# Designing a minibinder for an HD domain-containing protein

The target was an HD domain-containing protein from Liliopsida.

Target sequence: MSIVEKFLEEMGLEEGQREEIVAIIKGMGFKNEVSKKYVVEPTLEFGVVQDADRLDAIGAIGIARCFTYGGSKNSTLHDPKILPRDNLSKEKYMSKDEKQTSINHFHEKLFKLKDMMKTEAGKKRAEKRHKFMEDFVAEFYEEWSGRA

Starting binder: MDEVLRKLRILRTSYEIVVELVLKDPKFPEDSYFIVQALYLMYVKEVEKAKKEYDGEFKDFLDFLLEAMKEDSEEFEKKYEEKMKKLKEEENQ

The predicted pose of the binder on its target:
Amino acid sequence: MSIVEKFLEEMGLEEGQREEIVAIIKGMGFKNEVSKKYVVEPTLEFGVVQDADRLDAIGAIGIARCFTYGGSKNSTLHDPKILPRDNLSKEKYMSKDEKQTSINHFHEKLFKLKDMMKTEAGKKRAEKRHKFMEDFVAEFYEEWSGRA
Amino acid sequence: MDEVLRKLRILRTSYEIVVELVLKDPKFPEDSYFIVQALYLMYVKEVEKAKKEYDGEFKDFLDFLLEAMKEDSEEFEKKYEEKMKKLKEEENQ
Repeated sequence: MSIVEKFLEEMGLEEGQREEIVAIIKGMGFKNEVSKKYVVEPTLEFGVVQDADRLDAIGAIGIARCFTYGGSKNSTLHDPKILPRDNLSKEKYMSKDEKQTSINHFHEKLFKLKDMMKTEAGKKRAEKRHKFMEDFVAEFYEEWSGRA
Repeated sequence: MDEVLRKLRILRTSYEIVVELVLKDPKFPEDSYFIVQALYLMYVKEVEKAKKEYDGEFKDFLDFLLEAMKEDSEEFEKKYEEKMKKLKEEENQ
């Protein structure tokens, strides 16, 4: 089975969709004949989609998604008396008996995502988005306190 | 609409990541070219599907996304062909 077929299965495409895409790629088959000499280690493509998904949670769109979600849950933007939870476990994070703020989500999760990237290209993209979020959060606190 | 745009962003970002790896890695796996093509086709199909469900400004935006993707795909193909031509020349030396 080709690496393309495996990738499409991992993406969760239905068999009919996979067959259609594979058929189109096979019709481009003149380019296949050039590349016979490589032995491929199979992990790159899996990390790409994980990186893309995590990247969508950070940066400008990620900031917007964070506050849209907070608004839908009637979360306060910020409360200085409510500190970010350190060493947040997955179980403890999902147990929402404790009062939380939208701004704390950056410290609890979003600032950690750049270090979870699987590809070099993903890492470079995440670093840029992370820096943007750091600047946003710093300005947010300045405005909240009245210093900006 | 938001779920459609999220899926398109993930596909587009995935495409950009693989394109970057294919073009910049001197020992790129040949099968990664076909992953770029798979991502391109998935993106185009998703846009075309959405265009059947929406109209007005959102459909115009979807048309813009499709045209931008086609232009970038054409540029990738040119760069890829140049890369493969250089590799073949180095092989023969």

All structures and binding changes here were computed from modelled interfaces, not measured.

## 1. S14T

Ser14, in the binder's first helix, grazed the target's Val48, Val49 and Ala52. S14T was predicted to diminish binding sharply. Threonine made the same light contacts, but the binder moved, losing its hold on target Ile3, Ser35 and Arg125. A side chain branching next to the backbone may have fitted poorly here.

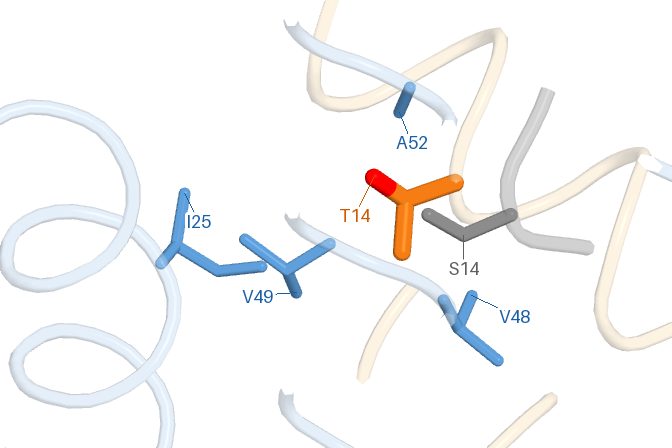
S14T with target Val48, Val49 and Ala52; the old side chain is gray, the new one orange and the target's residues blue. Throughout, dashed lines are the polar contacts of just the one model drawn; the text goes by what most predictions agree on, which may be fewer bonds.

## 2. R9K

Binder Arg9, in the first helix, formed a salt bridge with target Asp56, near the like-charged Arg65. Predicted binding diminished greatly with R9K. The variant could not be placed reliably, suggesting that charge alone could not replace arginine's reach and broad hydrogen-bonding group.

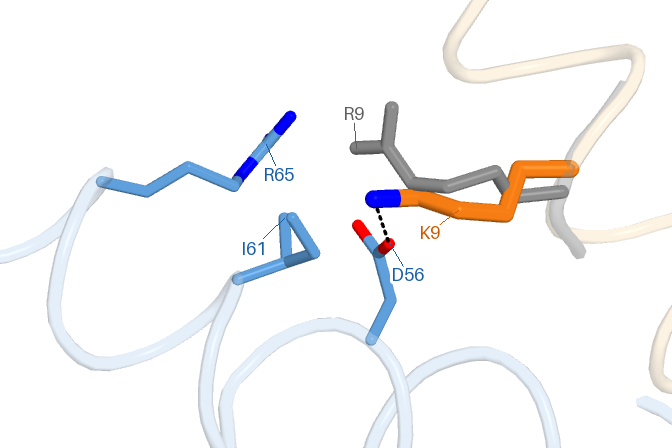
R9K with target Asp56, Ile61 and Arg65.

## 3. E20Q/E30D/L41Q

Binder Glu20 touched target Ala121 and paired with Arg125. In the second helix, Glu30 met target Ser35, while Leu41 lay against target Ile21 and Ile24. Together the mutations were predicted to diminish binding. The binder repositioned, Gln20 kept Ala121 without the salt bridge, and Asp30 and Gln41 found no lasting partners. Lost charge pairing and lost hydrophobic packing could both have contributed.

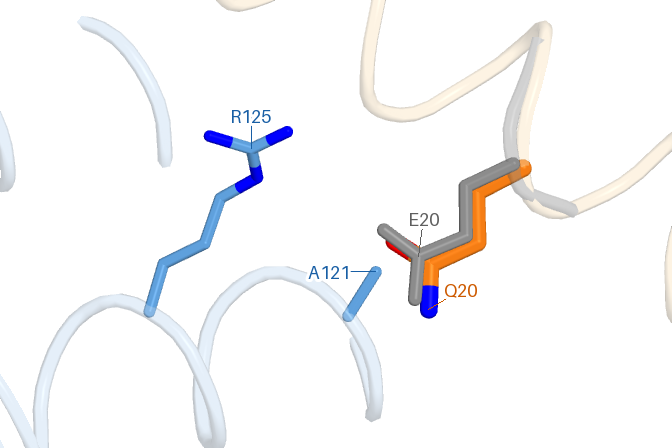
E20Q with target Ala121 and Arg125, the old binder overlaid on the new pose.

## 4. I10A/I35Q/Q37S

Binder Ile10 rested on target Ala52 and Asp53, Ile35 on Val4, Phe7 and Glu45, and Gln37 on Ile25 and Met28. This variant was predicted to diminish binding severely. No dependable arrangement emerged. Shrinking two side chains and making another polar probably removed too much packing, though their effects were inseparable.

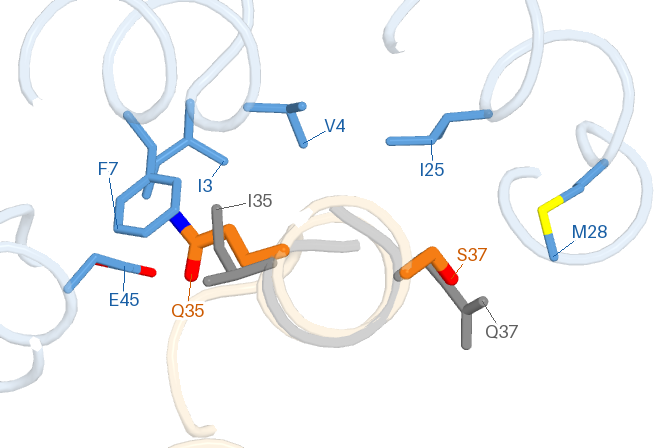
I35Q/Q37S with target Val4, Phe7, Ile25, Met28 and Glu45, the variant overlaid on the earlier pose.

## 5. E77R

Glu77, in the binder's third helix, formed a salt bridge with target Lys31. Reversing its charge left predicted binding essentially unchanged. Arg77 had no persistent partner, and binder Glu91 also lost its bridge to target Lys37, so both pairs seemed dispensable.

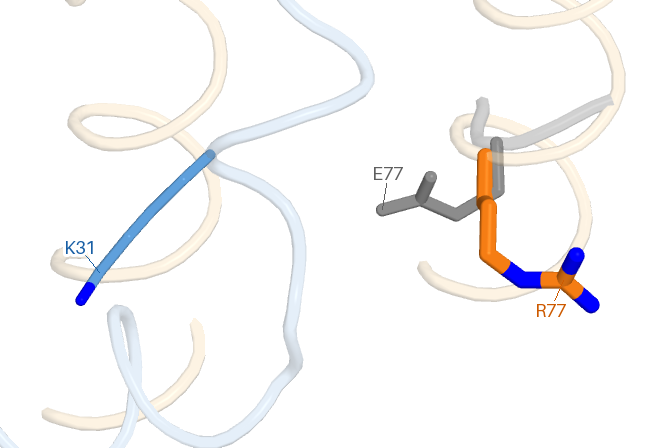
E77R with target Lys31.

## 6. S14Q/E16R/S32T

All three binder residues made only glancing contact: Ser14 with target Val48, Val49 and Ala52, Glu16 with Arg125, and Ser32 with Leu44 and Glu45. The combination was predicted to diminish binding. Gln14 settled against Val48 and Ala52, while Arg16 and Thr32 stayed marginal. Binder Arg6 and Ile10 lost target Asp53, and Ile17 lost Arg125. Those losses, or placing Arg16 near a positive charge, may have outweighed the new packing.

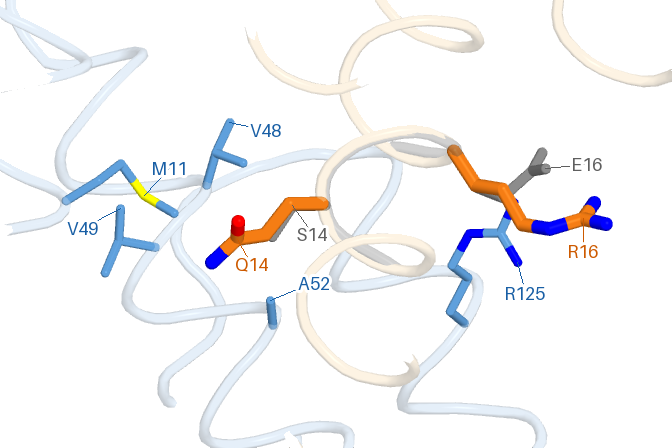
S14Q/E16R with target Val48, Ala52 and Arg125.

## 7. E30P

Binder Glu30, at the start of the second helix, touched target Ser35. Proline made little difference to predicted binding. The contact disappeared, so it probably mattered little, and helix starts often accommodate proline.

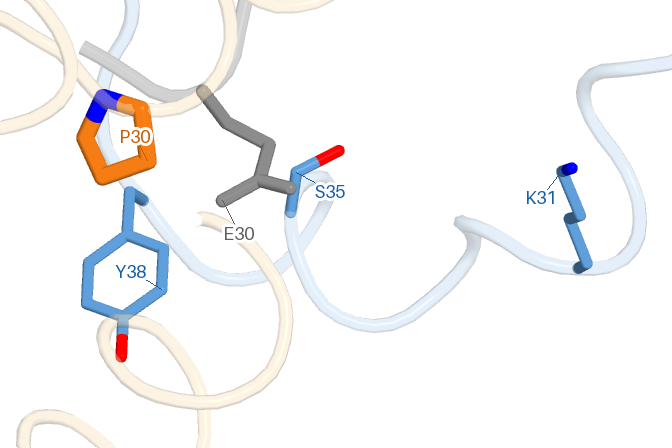
E30P with target Lys31, Ser35 and Tyr38.

## 8. S14N

The incumbent's Ser14 still skimmed target Val48, Val49 and Ala52. With S14N, predicted binding held about level. Asparagine reached target Met11 and Ala52, and binder Ile35 gained Ile3, but contacts with target Asp53 and Ala121 were lost. Gains and losses may have cancelled; extra size alone evidently did not explain threonine's result.

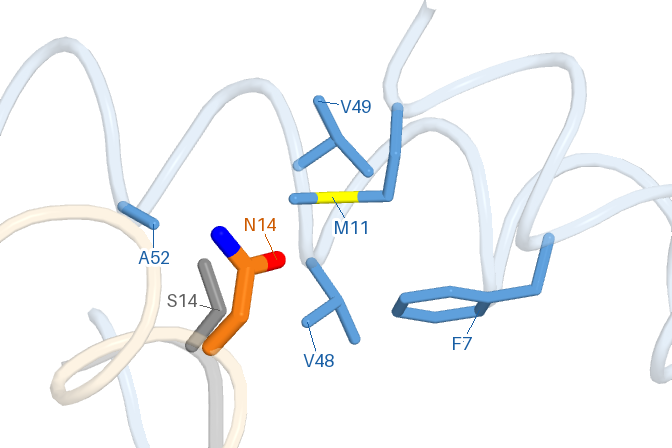
S14N with target Met11, Val48 and Ala52.

## 9. D31M

Binder Asp31, early in the second helix, lay against target Ile3. D31M was predicted to boost binding and became the incumbent. The binder adopted a different position, with Met31 against target Glu20 and Ile21, and binder Phe34 trading target Ile25 for Phe7, Met11 and Leu13. A flexible, nonpolar side chain likely suited this partly hydrophobic, partly acidic surface better than aspartate.

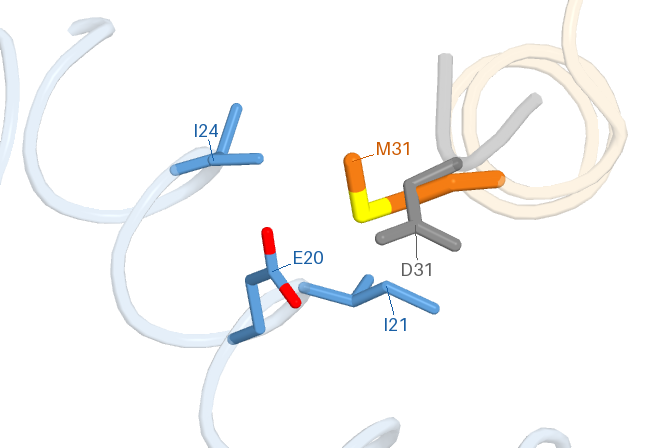
D31M with target Glu20, Ile21 and Ile24, the old binder overlaid on the new pose.

## 10. I35L

In the new incumbent, Ile35 of the second helix contacted target Ile24 and Met28. Its isomer leucine was predicted to diminish binding. Leu35 met target Glu45 instead, and other contacts rearranged, with both gains and losses. Giving up two hydrophobic partners may have been costly in this background.

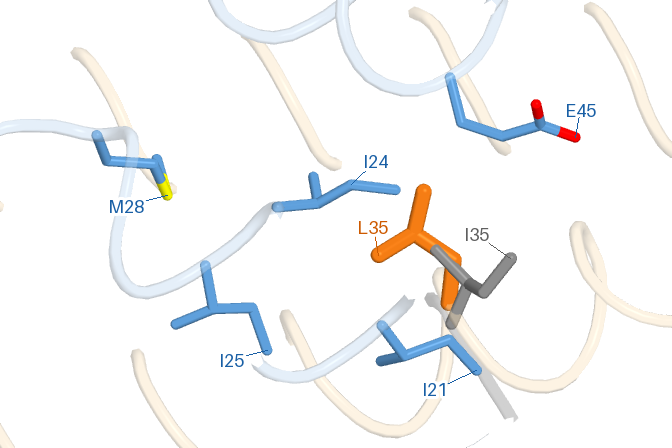
I35L with target Ile24, Met28 and Glu45.

## 11. L39F

Binder Leu39, a turn further along, leaned on target Phe30. Predicted binding diminished with L39F. The ring contacted target Met28 instead, perhaps because it was too bulky for leucine's place.

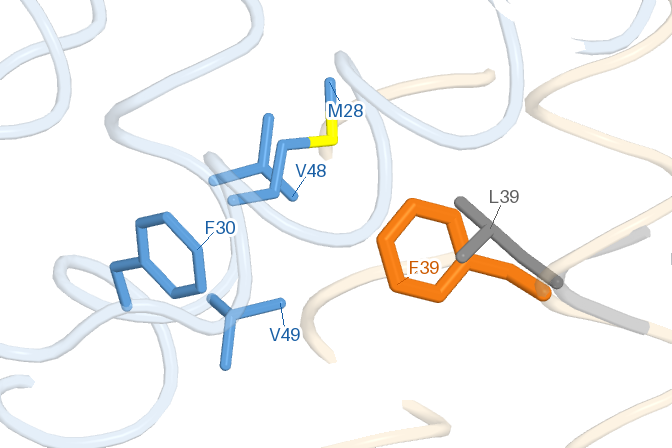
L39F with target Met28 and Phe30.

## 12. E20N

Binder Glu20 now touched target Ala121 and formed salt bridges with both Lys124 and Arg125. E20N was predicted to diminish binding steeply. The shorter, neutral asparagine kept only Ala121. As with the earlier glutamine, the likely cost was leaving the target's positive patch without an acidic partner.

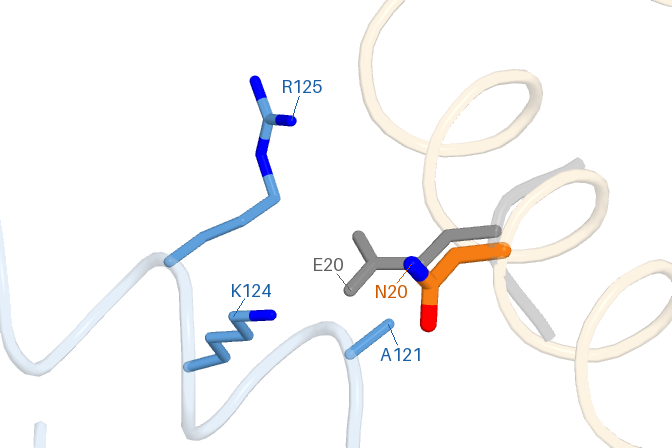
E20N with target Ala121, Lys124 and Arg125.

## 13. L21K

Leu21, late in the binder's first helix, sat against target Thr119 and Ala121. Lysine was predicted to leave binding much as it was. It only brushed target Phe46, suggesting that leucine's contacts contributed little.

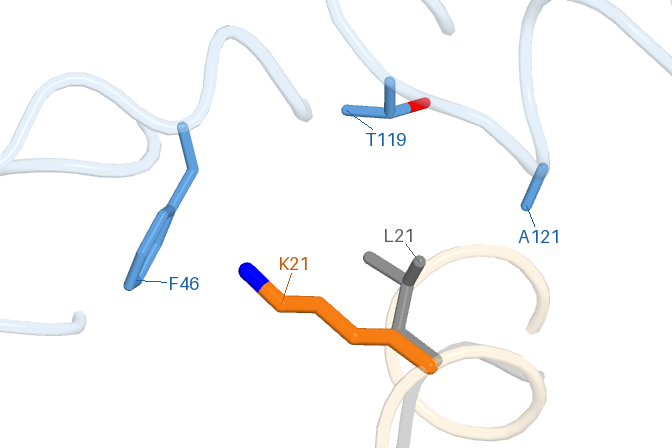
L21K with target Phe46, Thr119 and Ala121.

## 14. L21I/S32M/I35L

Binder Leu21 touched target Thr119 and Ala121, Ser32 had no consistent partner, and Ile35 met target Ile24 and Met28. The trio was predicted to boost binding, and all three mutations were carried forward. Binder Ile21 retained Thr119, Met32 spread across target Leu44, Glu45 and Val48, and Leu35 again met Glu45. The first helix also gained target Met28, Phe30 and Asp56 contacts, while a few others lapsed. Methionine's new packing was a plausible contributor, but it was never tested alone. I35L had been unfavorable by itself, so its companions either offset or altered its effect.

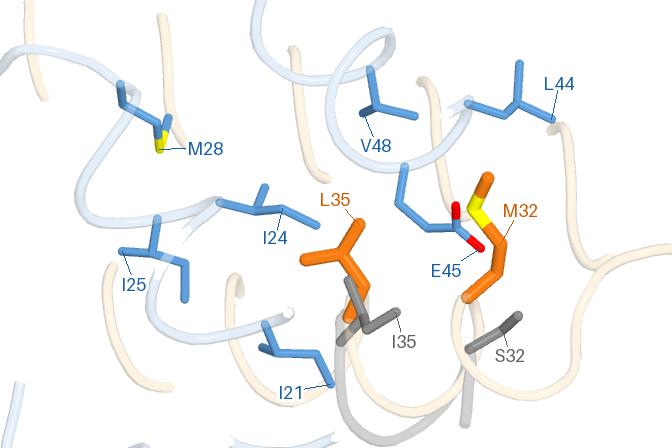
S32M/I35L with target Ile24, Met28, Leu44, Glu45 and Val48.

## 15. V18A

Binder Val18, in the first helix, pressed against target Val48. Trimming it to alanine was predicted to boost binding, giving a new incumbent. Ala18 only skimmed Val48, but binder Leu35 now reached that residue, Pro29 gained target Leu44, and Ala38 regained target Val4. The smaller side chain may have let the second helix settle closer.

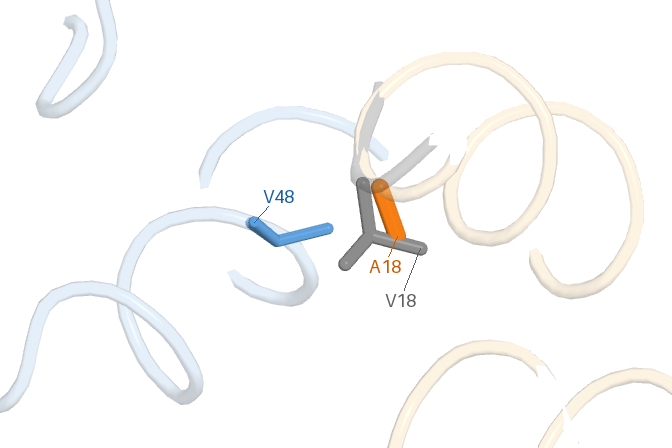
V18A with target Val48.

## 16. I21V

The incumbent's Ile21 contacted target Thr119. Predicted binding was about the same with I21V, and the incumbent stayed. Valine just grazed target Leu44, while binder Ile17 picked up Thr119 and Ala121, possibly compensating.

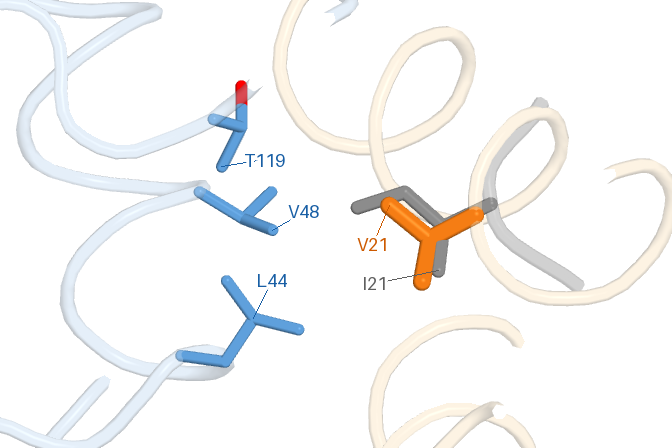
I21V with target Leu44, Val48 and Thr119.

## The final design

The best design carried V18A/L21I/D31M/S32M/I35L. It had a confidently modelled interface and was predicted to bind far better than the starting binder.

Final binder: MDEVLRKLRILRTSYEIAVEIVLKDPKFPEMMYFLVQALYLMYVKEVEKAKKEYDGEFKDFLDFLLEAMKEDSEEFEKKYEEKMKKLKEEENQ

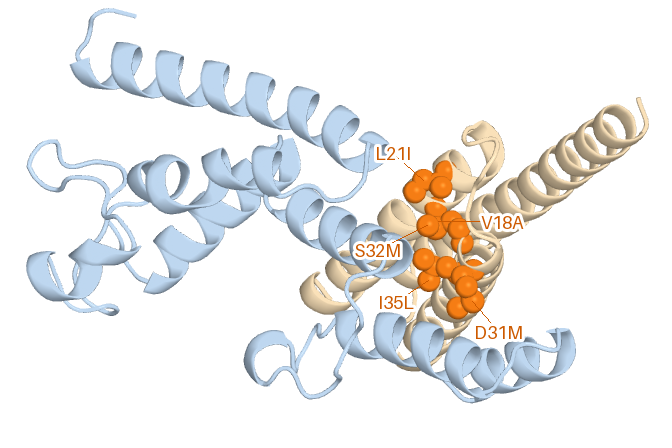
The final complex, with the target pale blue, the binder pale orange and side chains differing from the start as orange spheres.

## What the target wanted

On the binder's first helix, the predictions favored arginine at 9 for target Asp56 and glutamate at 20 for the patch around target Arg125. Binder Arg6 paired with target Asp53, while Ile10 and Ile17 supplied nonpolar packing, though none of these three was mutated alone. Small alanine was preferred at 18, opposite target Val48.

On the second helix, they favored hydrophobic side chains: methionine at 31 against target Glu20 and Ile21, and, in combination with isoleucine at 21, Met32 and Leu35 around target Glu45 and Val48. Binder Phe34, Leu41 and Met42 covered the target's Val4, Phe7, Met11, Leu13 and Ile25.

Binder positions 21, 30 and 77 tolerated the substitutions tried. The predictions argued against lysine at 9, threonine at 14, neutralizing 20, phenylalanine at 39 and leucine at 35 on its own.